The binder in these trials covers a mostly helical surface on a DUF4911 domain-containing protein from Desulfobacterales. Aromatic and aliphatic side chains lie there alongside polar and acidic ones, with a few loop residues adjoining the helices. The binder is a nanobody of 122 residues.

Target sequence: MSTRKSYYRINRNQICFVRFILEAYEGIALMRTINAKKGIIEIMTAPGCENDVDEILHSLSQSIKMIPINGEQYNDE

Starting nanobody: QVQLQESGGGLVQAGGSLRLSCAASGRGLRIYVMGWFRQAPGKEREFVAAVDWSSGNTYNADSVKGRFTISRDNAKNTVSLQMNSLKPEDTAVYYCAATAVTLSNPRPRLYWGQGTQVTVSS

Predicted complex (target, then binder):
Amino acid sequence: MSTRKSYYRINRNQICFVRFILEAYEGIALMRTINAKKGIIEIMTAPGCENDVDEILHSLSQSIKMIPINGEQYNDE
Amino acid sequence: QVQLQESGGGLVQAGGSLRLSCAASGRGLRIYVMGWFRQAPGKEREFVAAVDWSSGNTYNADSVKGRFTISRDNAKNTVSLQMNSLKPEDTAVYYCAATAVTLSNPRPRLYWGQGTQVTVSS
Repeated sequence: MSTRKSYYRINRNQICFVRFILEAYEGIALMRTINAKKGIIEIMTAPGCENDVDEILHSLSQSIKMIPINGEQYNDE
Repeated sequence: QVQLQESGGGLVQAGGSLRLSCAASGRGLRIYVMGWFRQAPGKEREFVAAVDWSSGNTYNADSVKGRFTISRDNAKNTVSLQMNSLKPEDTAVYYCAATAVTLSNPRPRLYWGQGTQVTVSS
């Protein structure tokens, strides 16, 4: 059981907002900004919280553009 | 179920002010964040301002910094947006948004209001 890492391109003006929404629920997810100018973010989802985070991200994507991307090149491991 | 009720929109001349309110309701409601988005015709919905419910910390989009002030009333589960020095570019439908849990939905969800029109004439 491990932390899920997922990657998105979003409008860079919305990075702080997306972080604020996700991290308001302590312990379910953290966001890391990979590239602020290109709007590339990493979302680290706690084990067992995947459904909650997916529901929040789905609701966000109905209102802001969130493009899933392949983040293998950004993984720290 | 969470309901978000906006009020306070309307028509105002440039340089004027409006105050929006949004009240959240739901059984056993616990709010994490409340805030405002806006959407002008033909444009994407844009973040305006938000407040973290536990700490009271606020965040404003750059386009409204110094002109808009978000505030909260914890006892009434209400967020307000004071909009000063309004410009025609602020014309939009303003949507209340909240992340919250309730007794019947203990998993966190993002909820949206129906929106209130703000029109700023030149």

All structures and binding effects described here are computed, and however plausible they seem, none has been measured. Residues are numbered sequentially along each chain, without an antibody numbering scheme. Every substitution is made in the nanobody, on the best design so far, called the template.

## Trial 1: position 99

What does phenylalanine do in place of Thr99, in CDR3? The starting design has no reliably modelled binding position, so the threonine has no known partners.

Prediction: The modelled interface improves, and this variant becomes the template. Phe99 rests against the target's Ile21 and Ile56. Its large nonpolar ring probably supplies an anchor that the short, polar threonine cannot.

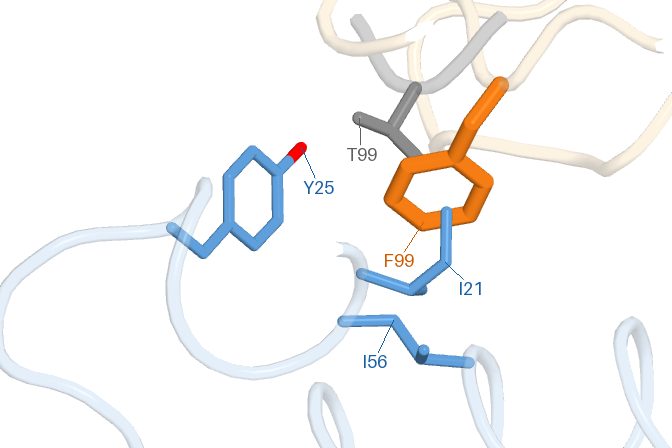
Phenylalanine (orange) in place of Thr99 (gray), with the target's Ile21, Tyr25 and Ile56 (blue). Dashes in these pictures mark polar contacts in a single prediction; a bond that most other predictions lack is treated as absent in the text.

## Trial 2: positions 99 and 107

What follows from valine in place of Phe99 and lysine in place of Arg107? The ring meets the target's two isoleucines, while the arginine, also in CDR3, forms a salt bridge with the target's Glu55.

Prediction: The variant ranks lower and has no dependable docking position. Lysine keeps the positive charge, so the likelier cause is that valine is too short to replace the ring.

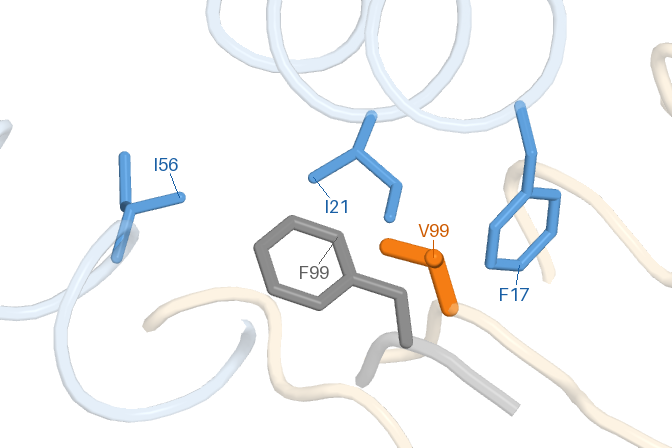
Valine in place of Phe99, with the target's Phe17, Ile21 and Ile56.

## Trial 3: positions 99 and 109

How does the design fare with histidine in place of Phe99 and threonine in place of Arg109? Phe99 lies on the target's isoleucines, and Arg109, in CDR3, only grazes the target's Ser59 and Gln62.

Prediction: The modelled interaction gets weaker. His99 keeps the target's Ile21 and gains contact and a hydrogen bond with Tyr25, but loses Ile56. Thr109 just brushes Ser59. A smaller, more polar ring may suit this greasy spot less well, even with a hydrogen bond.

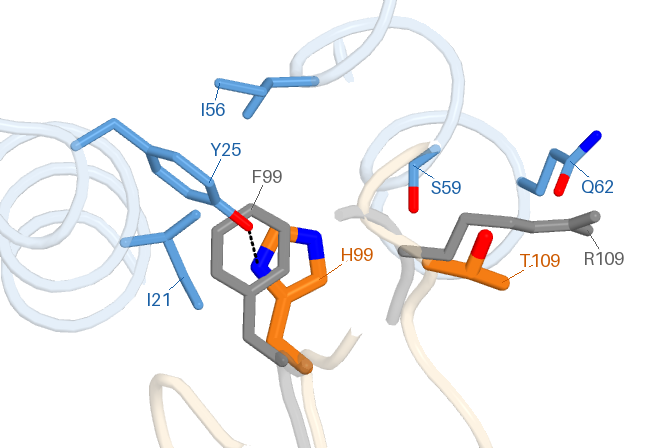
Histidine in place of Phe99 and threonine in place of Arg109, with the target's Ile21, Tyr25, Ile56, Ser59 and Gln62.

## Trial 4: positions 50 and 59

In CDR2, Ala50 touches the target's Phe17 and Phe20, and Tyr59 touches its Cys16. What happens with tryptophan in place of Ala50 and leucine in place of Tyr59?

Prediction: The pair is predicted to be neutral, and the template stays. Trp50 keeps both target phenylalanines, and Leu59 reaches them as well as Cys16. However, the binder's Val33 loses the target's Ile21, and its Leu110 loses Phe17. The added bulk may simply trade one contact for another.

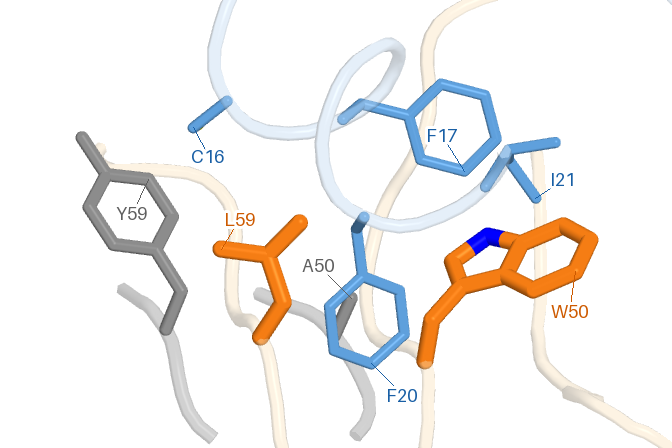
Tryptophan in place of Ala50 and leucine in place of Tyr59, with the target's Cys16, Phe17, Phe20 and Ile21.

## Trial 5: positions 32 and 59

What comes of phenylalanine in place of Tyr32 and arginine in place of Tyr59? Tyr32, in CDR1, leans on the target's Tyr25, and Tyr59 on its Cys16.

Prediction: The ranking is about the same, and neither change is kept. Phe32 still meets the target's Tyr25, as Phe99 now does too. Arg59 lies against the target's Phe20 but close to its Arg19, so repulsion between like charges may offset the new packing.

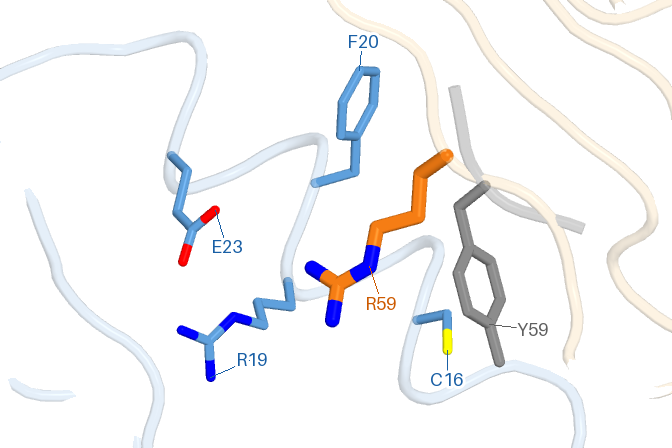
Arginine in place of Tyr59, with the target's Cys16, Arg19, Phe20 and Glu23.

## Trial 6: position 57

Asn57, in CDR2, makes only glancing contact with the target's Phe20. What is the effect of serine in place of Asn57?

Prediction: The modelled interface is essentially unchanged, and the template stands. Serine skims the same ring, which suggests that either small polar residue will do at this edge.

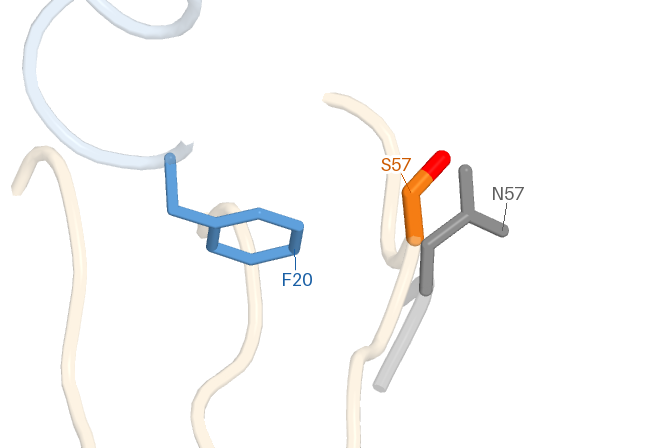
Serine in place of Asn57, with the target's Phe20.

## Trial 7: positions 99, 107 and 109

What results from leucine in place of Phe99, phenylalanine in place of Arg107 and lysine in place of Arg109? On the target, the old residues respectively meet Ile21 and Ile56, pair with Glu55, and graze Ser59 and Gln62.

Prediction: The combination is predicted to be deleterious, and the binder's placement becomes uncertain. Leucine is nonpolar but may lack the reach and flat face of Phe99. The other two substitutions could also contribute.

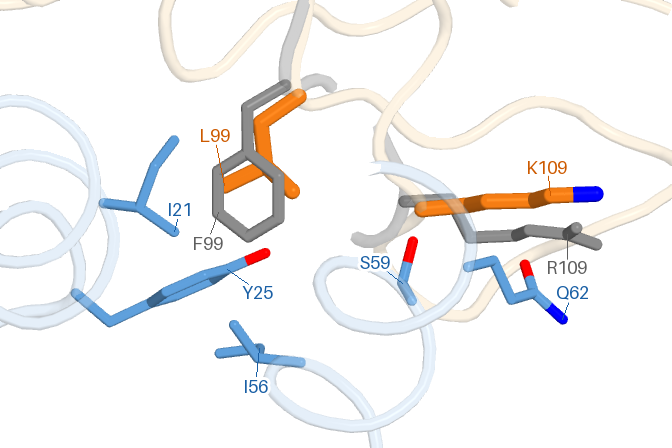
Leucine in place of Phe99 and lysine in place of Arg109, with the target's Ile21, Tyr25, Ile56, Ser59 and Gln62.

## Trial 8: positions 33 and 108

Val33, in CDR1, sits against the target's Phe20 and Ile21, and Pro108, in CDR3, against its Tyr25. What about proline in place of Val33 and lysine in place of Pro108?

Prediction: The modelled interface deteriorates sharply, leaving no credible arrangement of the complex. Proline restricts the backbone, so adding one and removing another could reshape both loops. Lysine also brings charge to a previously nonpolar contact.

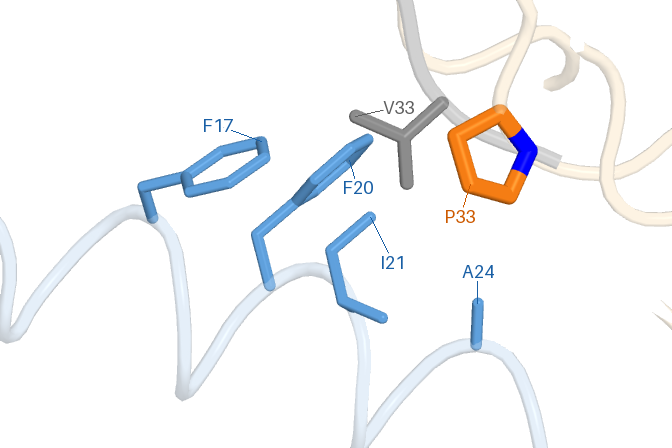
Proline in place of Val33, with the target's Phe17, Phe20, Ile21 and Ala24.

## Trial 9: positions 50, 59 and 109

How does the design respond to valine in place of Ala50, phenylalanine in place of Tyr59 and serine in place of Arg109? Ala50 touches the target's Phe17 and Phe20, Tyr59 touches Cys16, and Arg109 grazes Ser59 and Gln62.

Prediction: The modelled interaction gets stronger, and all three substitutions enter the template. Val50 keeps both target rings, Phe59 adds Phe20 to its contact with Cys16, and Ser109 only skims Ser59. A modest increase in nonpolar surface plausibly suits this aromatic patch, though no single change can be credited.

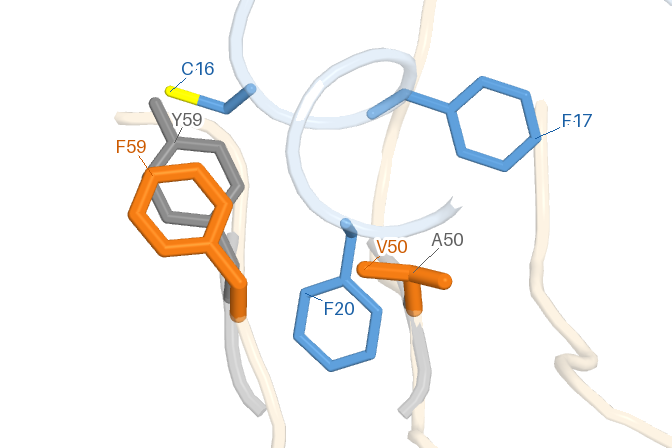
Valine in place of Ala50 and phenylalanine in place of Tyr59, with the target's Cys16, Phe17 and Phe20.

## Trial 10: positions 32 and 33

What do phenylalanine in place of Tyr32 and alanine in place of Val33 do together? Tyr32 contacts the target's Tyr25, and Val33 its Phe20 and Ile21.

Prediction: The design ranks far lower, with no trustworthy binding position. Phe32 is tolerated in trial 5, so suspicion falls on alanine, which may leave a gap over the target's nonpolar side chains.

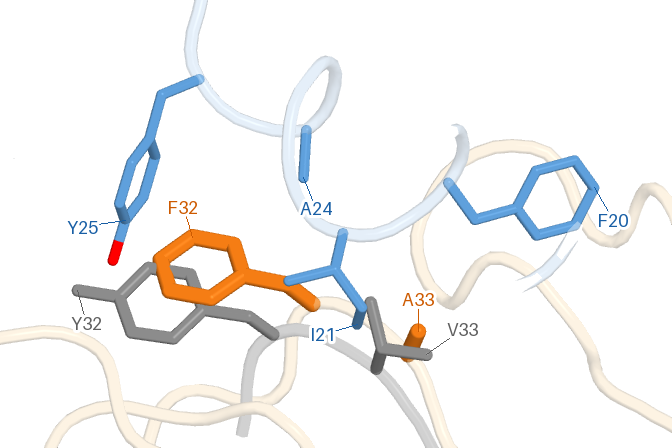
Alanine in place of Val33 and phenylalanine in place of Tyr32, with the target's Phe20, Ile21, Ala24 and Tyr25.

## Trial 11: positions 52, 59 and 110

What happens with tyrosine in place of each of Asp52, Phe59 and Leu110? Asp52, in CDR2, lies against the target's Phe20, and Phe59 against Cys16 and Phe20. Leu110, in CDR3, meets the target's Phe17 and Leu60, and forms a backbone hydrogen bond with its Ser59.

Prediction: The set is predicted to be strongly deleterious, and no reliable complex emerges. Earlier templates accommodate Tyr59, so crowding by the new rings at 52 or 110 is the more likely explanation.

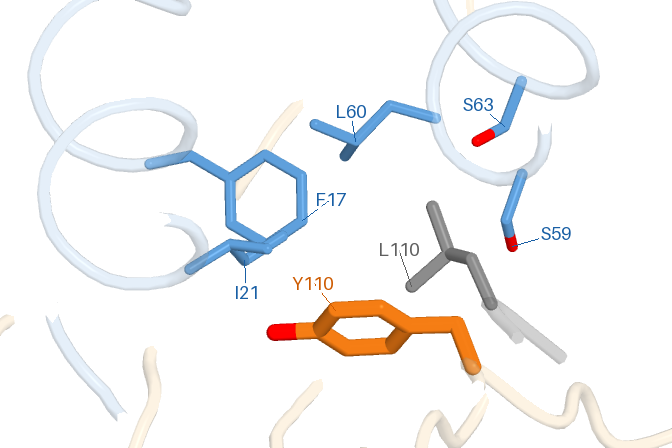
Tyrosine in place of Leu110, with the target's Phe17, Ile21, Ser59, Leu60 and Ser63.

## Trial 12: positions 58 and 107

Thr58, in CDR2, lightly touches the target's Phe20, while Arg107 forms the salt bridge to its Glu55. What follows from aspartate in place of Thr58 and isoleucine in place of Arg107?

Prediction: The variant ranks higher and becomes the template. Asp58 remains marginal, and Ile107 lies against the target's Glu55 without any charge pairing. The binder's Tyr32 gains the target's Ala24, and Pro108 gains Ile56. Closer packing may outweigh the salt bridge, as exposed ion pairs often contribute little.

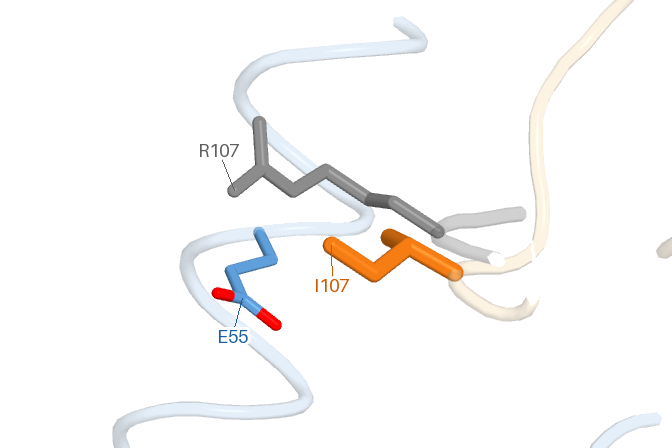
Isoleucine in place of Arg107, with the target's Glu55.

## Trial 13: position 51

What does lysine do in place of Val51, a CDR2 residue that scarcely reaches the target's Phe20?

Prediction: The modelled interaction gets much weaker. Lys51 has no lasting contact with the target, and the binder's Val33 loses Phe20. This position usually faces into a nanobody's core, so a long, charged side chain may unsettle the neighbouring loops.

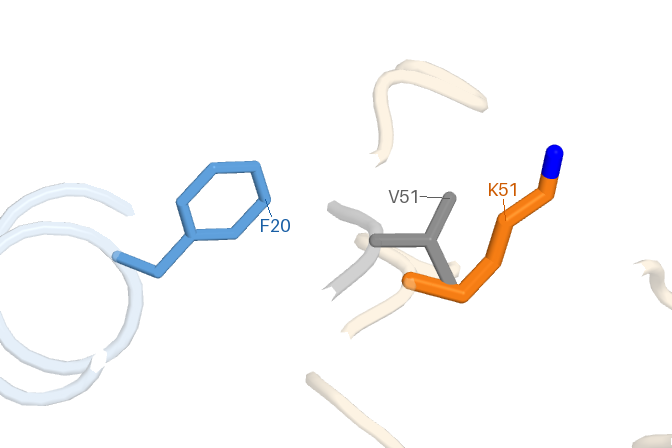
Lysine in place of Val51, with the target's Phe20.

## Trial 14: position 57

Asn57 still just brushes the target's Phe20. How does serine in place of Asn57 fare on the present template?

Prediction: The substitution is predicted to be neutral and is not adopted. Serine makes the same faint contact, again suggesting that little depends on this choice.

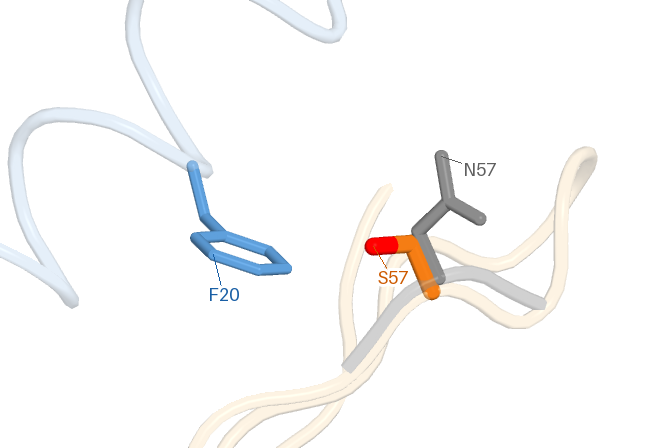
Serine in place of Asn57, beside the target's Phe20.

## Trial 15: positions 52 and 104

What results from serine in place of Asp52 and glycine in place of Ser104? The binder's Asp52 rests on the target's Phe20, while Ser104, in CDR3, has no regular partner on the target.

Prediction: The modelled interface deteriorates greatly. Ser52 hardly reaches Phe20, and Gly104 stays out of contact. The binder's Tyr32, Pro108 and Leu110 lose the target's Ala24, Ile56 and Leu60, respectively. Such scattered losses suggest a shifted binder, perhaps through less support at 52 or a more flexible CDR3.

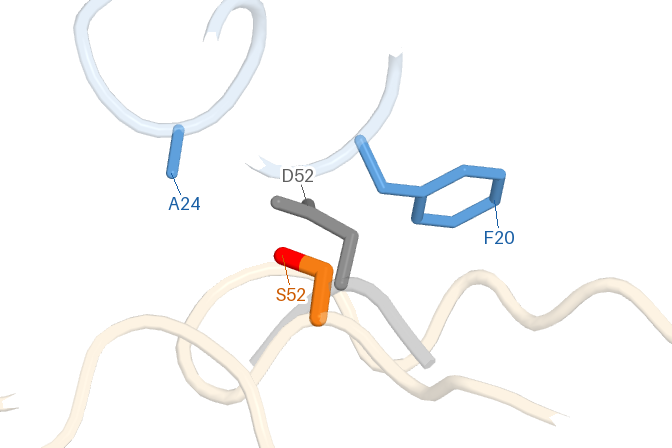
Serine in place of the binder's Asp52, with the target's Phe20 and Ala24.

## Trial 16: positions 54 and 57

In CDR2, Ser54 makes no consistent target contact, and Asn57 skims the target's Phe20. What comes of asparagine in place of Ser54 and serine in place of Asn57?

Prediction: The variant ranks about level with the template, which is retained. Asn54 stays clear of the target and Ser57 grazes Phe20, as might be expected of similar polar residues on the periphery.

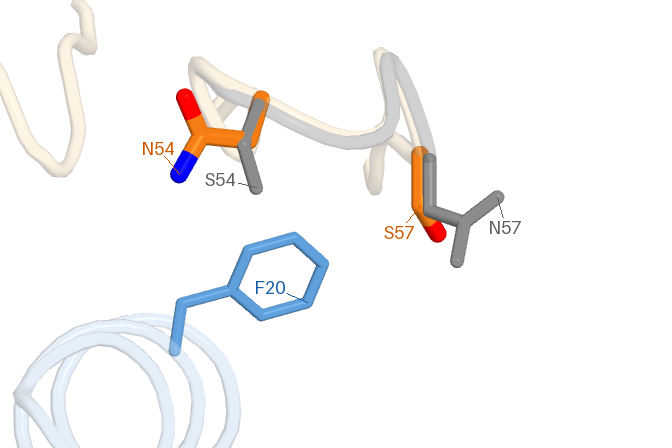
Serine in place of Asn57 and asparagine in place of Ser54, with the target's Phe20.

## Trial 17: positions 54 and 101

What is the effect of asparagine in place of Ser54 with serine in place of Val101, in CDR3? Neither old residue has a steady partner on the target.

Prediction: The pair is predicted to be beneficial and is carried forward. Neither new residue has a steady partner either, but Ile107 gains the target's Asp52 and Ile56, while Pro108 loses Ile56. Direct contacts at the substituted positions do not explain the gain. Given trial 16, Ser101 is the likelier contributor, perhaps by letting CDR3 settle differently, but it is never tested alone.

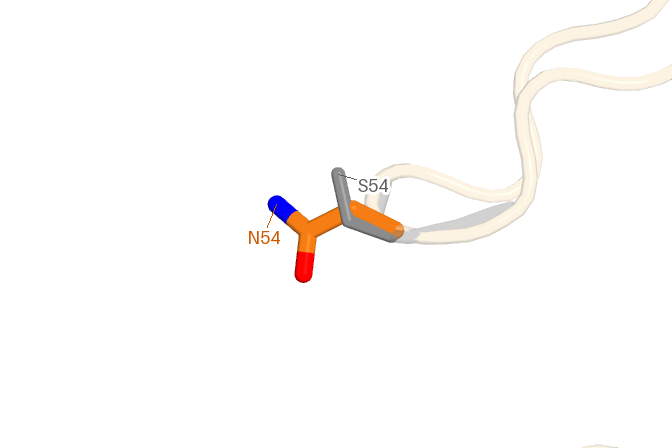
Asparagine in place of Ser54, with no target residue near enough to draw.

## Trial 18: positions 99 and 110

How does the design fare with tyrosine in place of Phe99 and aspartate in place of Leu110? Phe99 meets the target's Ile21 and Ile56. Leu110 meets its Phe17 and Leu60 and makes the backbone hydrogen bond with its Ser59.

Prediction: The variant ranks far lower and cannot be placed on the target with confidence. Both changes bring polar groups into nonpolar surroundings, and burying the charge of aspartate is probably especially costly.

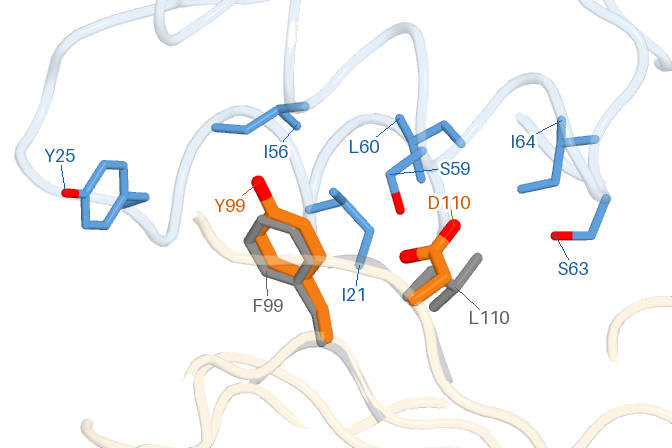
Aspartate in place of Leu110 and tyrosine in place of Phe99, laid onto the template's pose, with target residues including Ile21, Ile56, Ser59 and Leu60.

## What the predictions favor

The best design is the template from trial 17. It ranks far higher than the start, and its interface is modelled with confidence. It carries Val50, Asn54, Asp58, Phe59, Phe99, Ser101, Ile107 and Ser109.

Final nanobody: QVQLQESGGGLVQAGGSLRLSCAASGRGLRIYVMGWFRQAPGKEREFVAVVDWNSGNDFNADSVKGRFTISRDNAKNTVSLQMNSLKPEDTAVYYCAAFASTLSNPIPSLYWGQGTQVTVSS

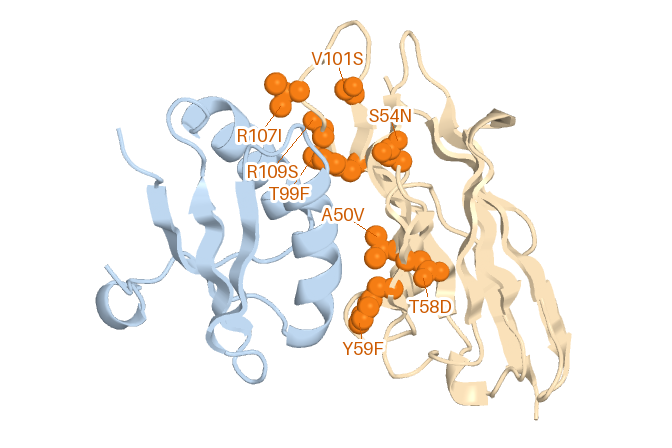
The final complex, with the target in pale blue, the binder in pale orange and the side chains that differ from the start as orange spheres.

The predictions favor close, largely nonpolar coverage of the target's helices. In CDR3, that means phenylalanine at 99 against the target's Ile21 and Ile56, and leucine at 110 against Phe17 and Leu60, with a backbone hydrogen bond to Ser59. Ile107 reaches the target's Tyr25, Asp52, Glu55 and Ile56 without needing a salt bridge. The binder's Pro108 and aromatic residue 32 also meet Tyr25.

The target's Phe20 is covered by the binder's Val33, Val50, Asp52 and Phe59, with medium-sized aliphatic side chains favored at 33 and 50. From the framework, Phe37 and Phe47 meet the target's Phe17 and Trp112 hydrogen-bonds to its Ser63, though none of these three is varied. Small polar residues suffice at binder positions 54, 57 and 109.

The clearest thing to avoid is lysine at 51. The predictions also argue against smaller or more polar residues at 99, alanine or proline at 33, lysine at 108, serine or tyrosine at 52, and tyrosine or aspartate at 110, although each of these is seen only alongside other substitutions.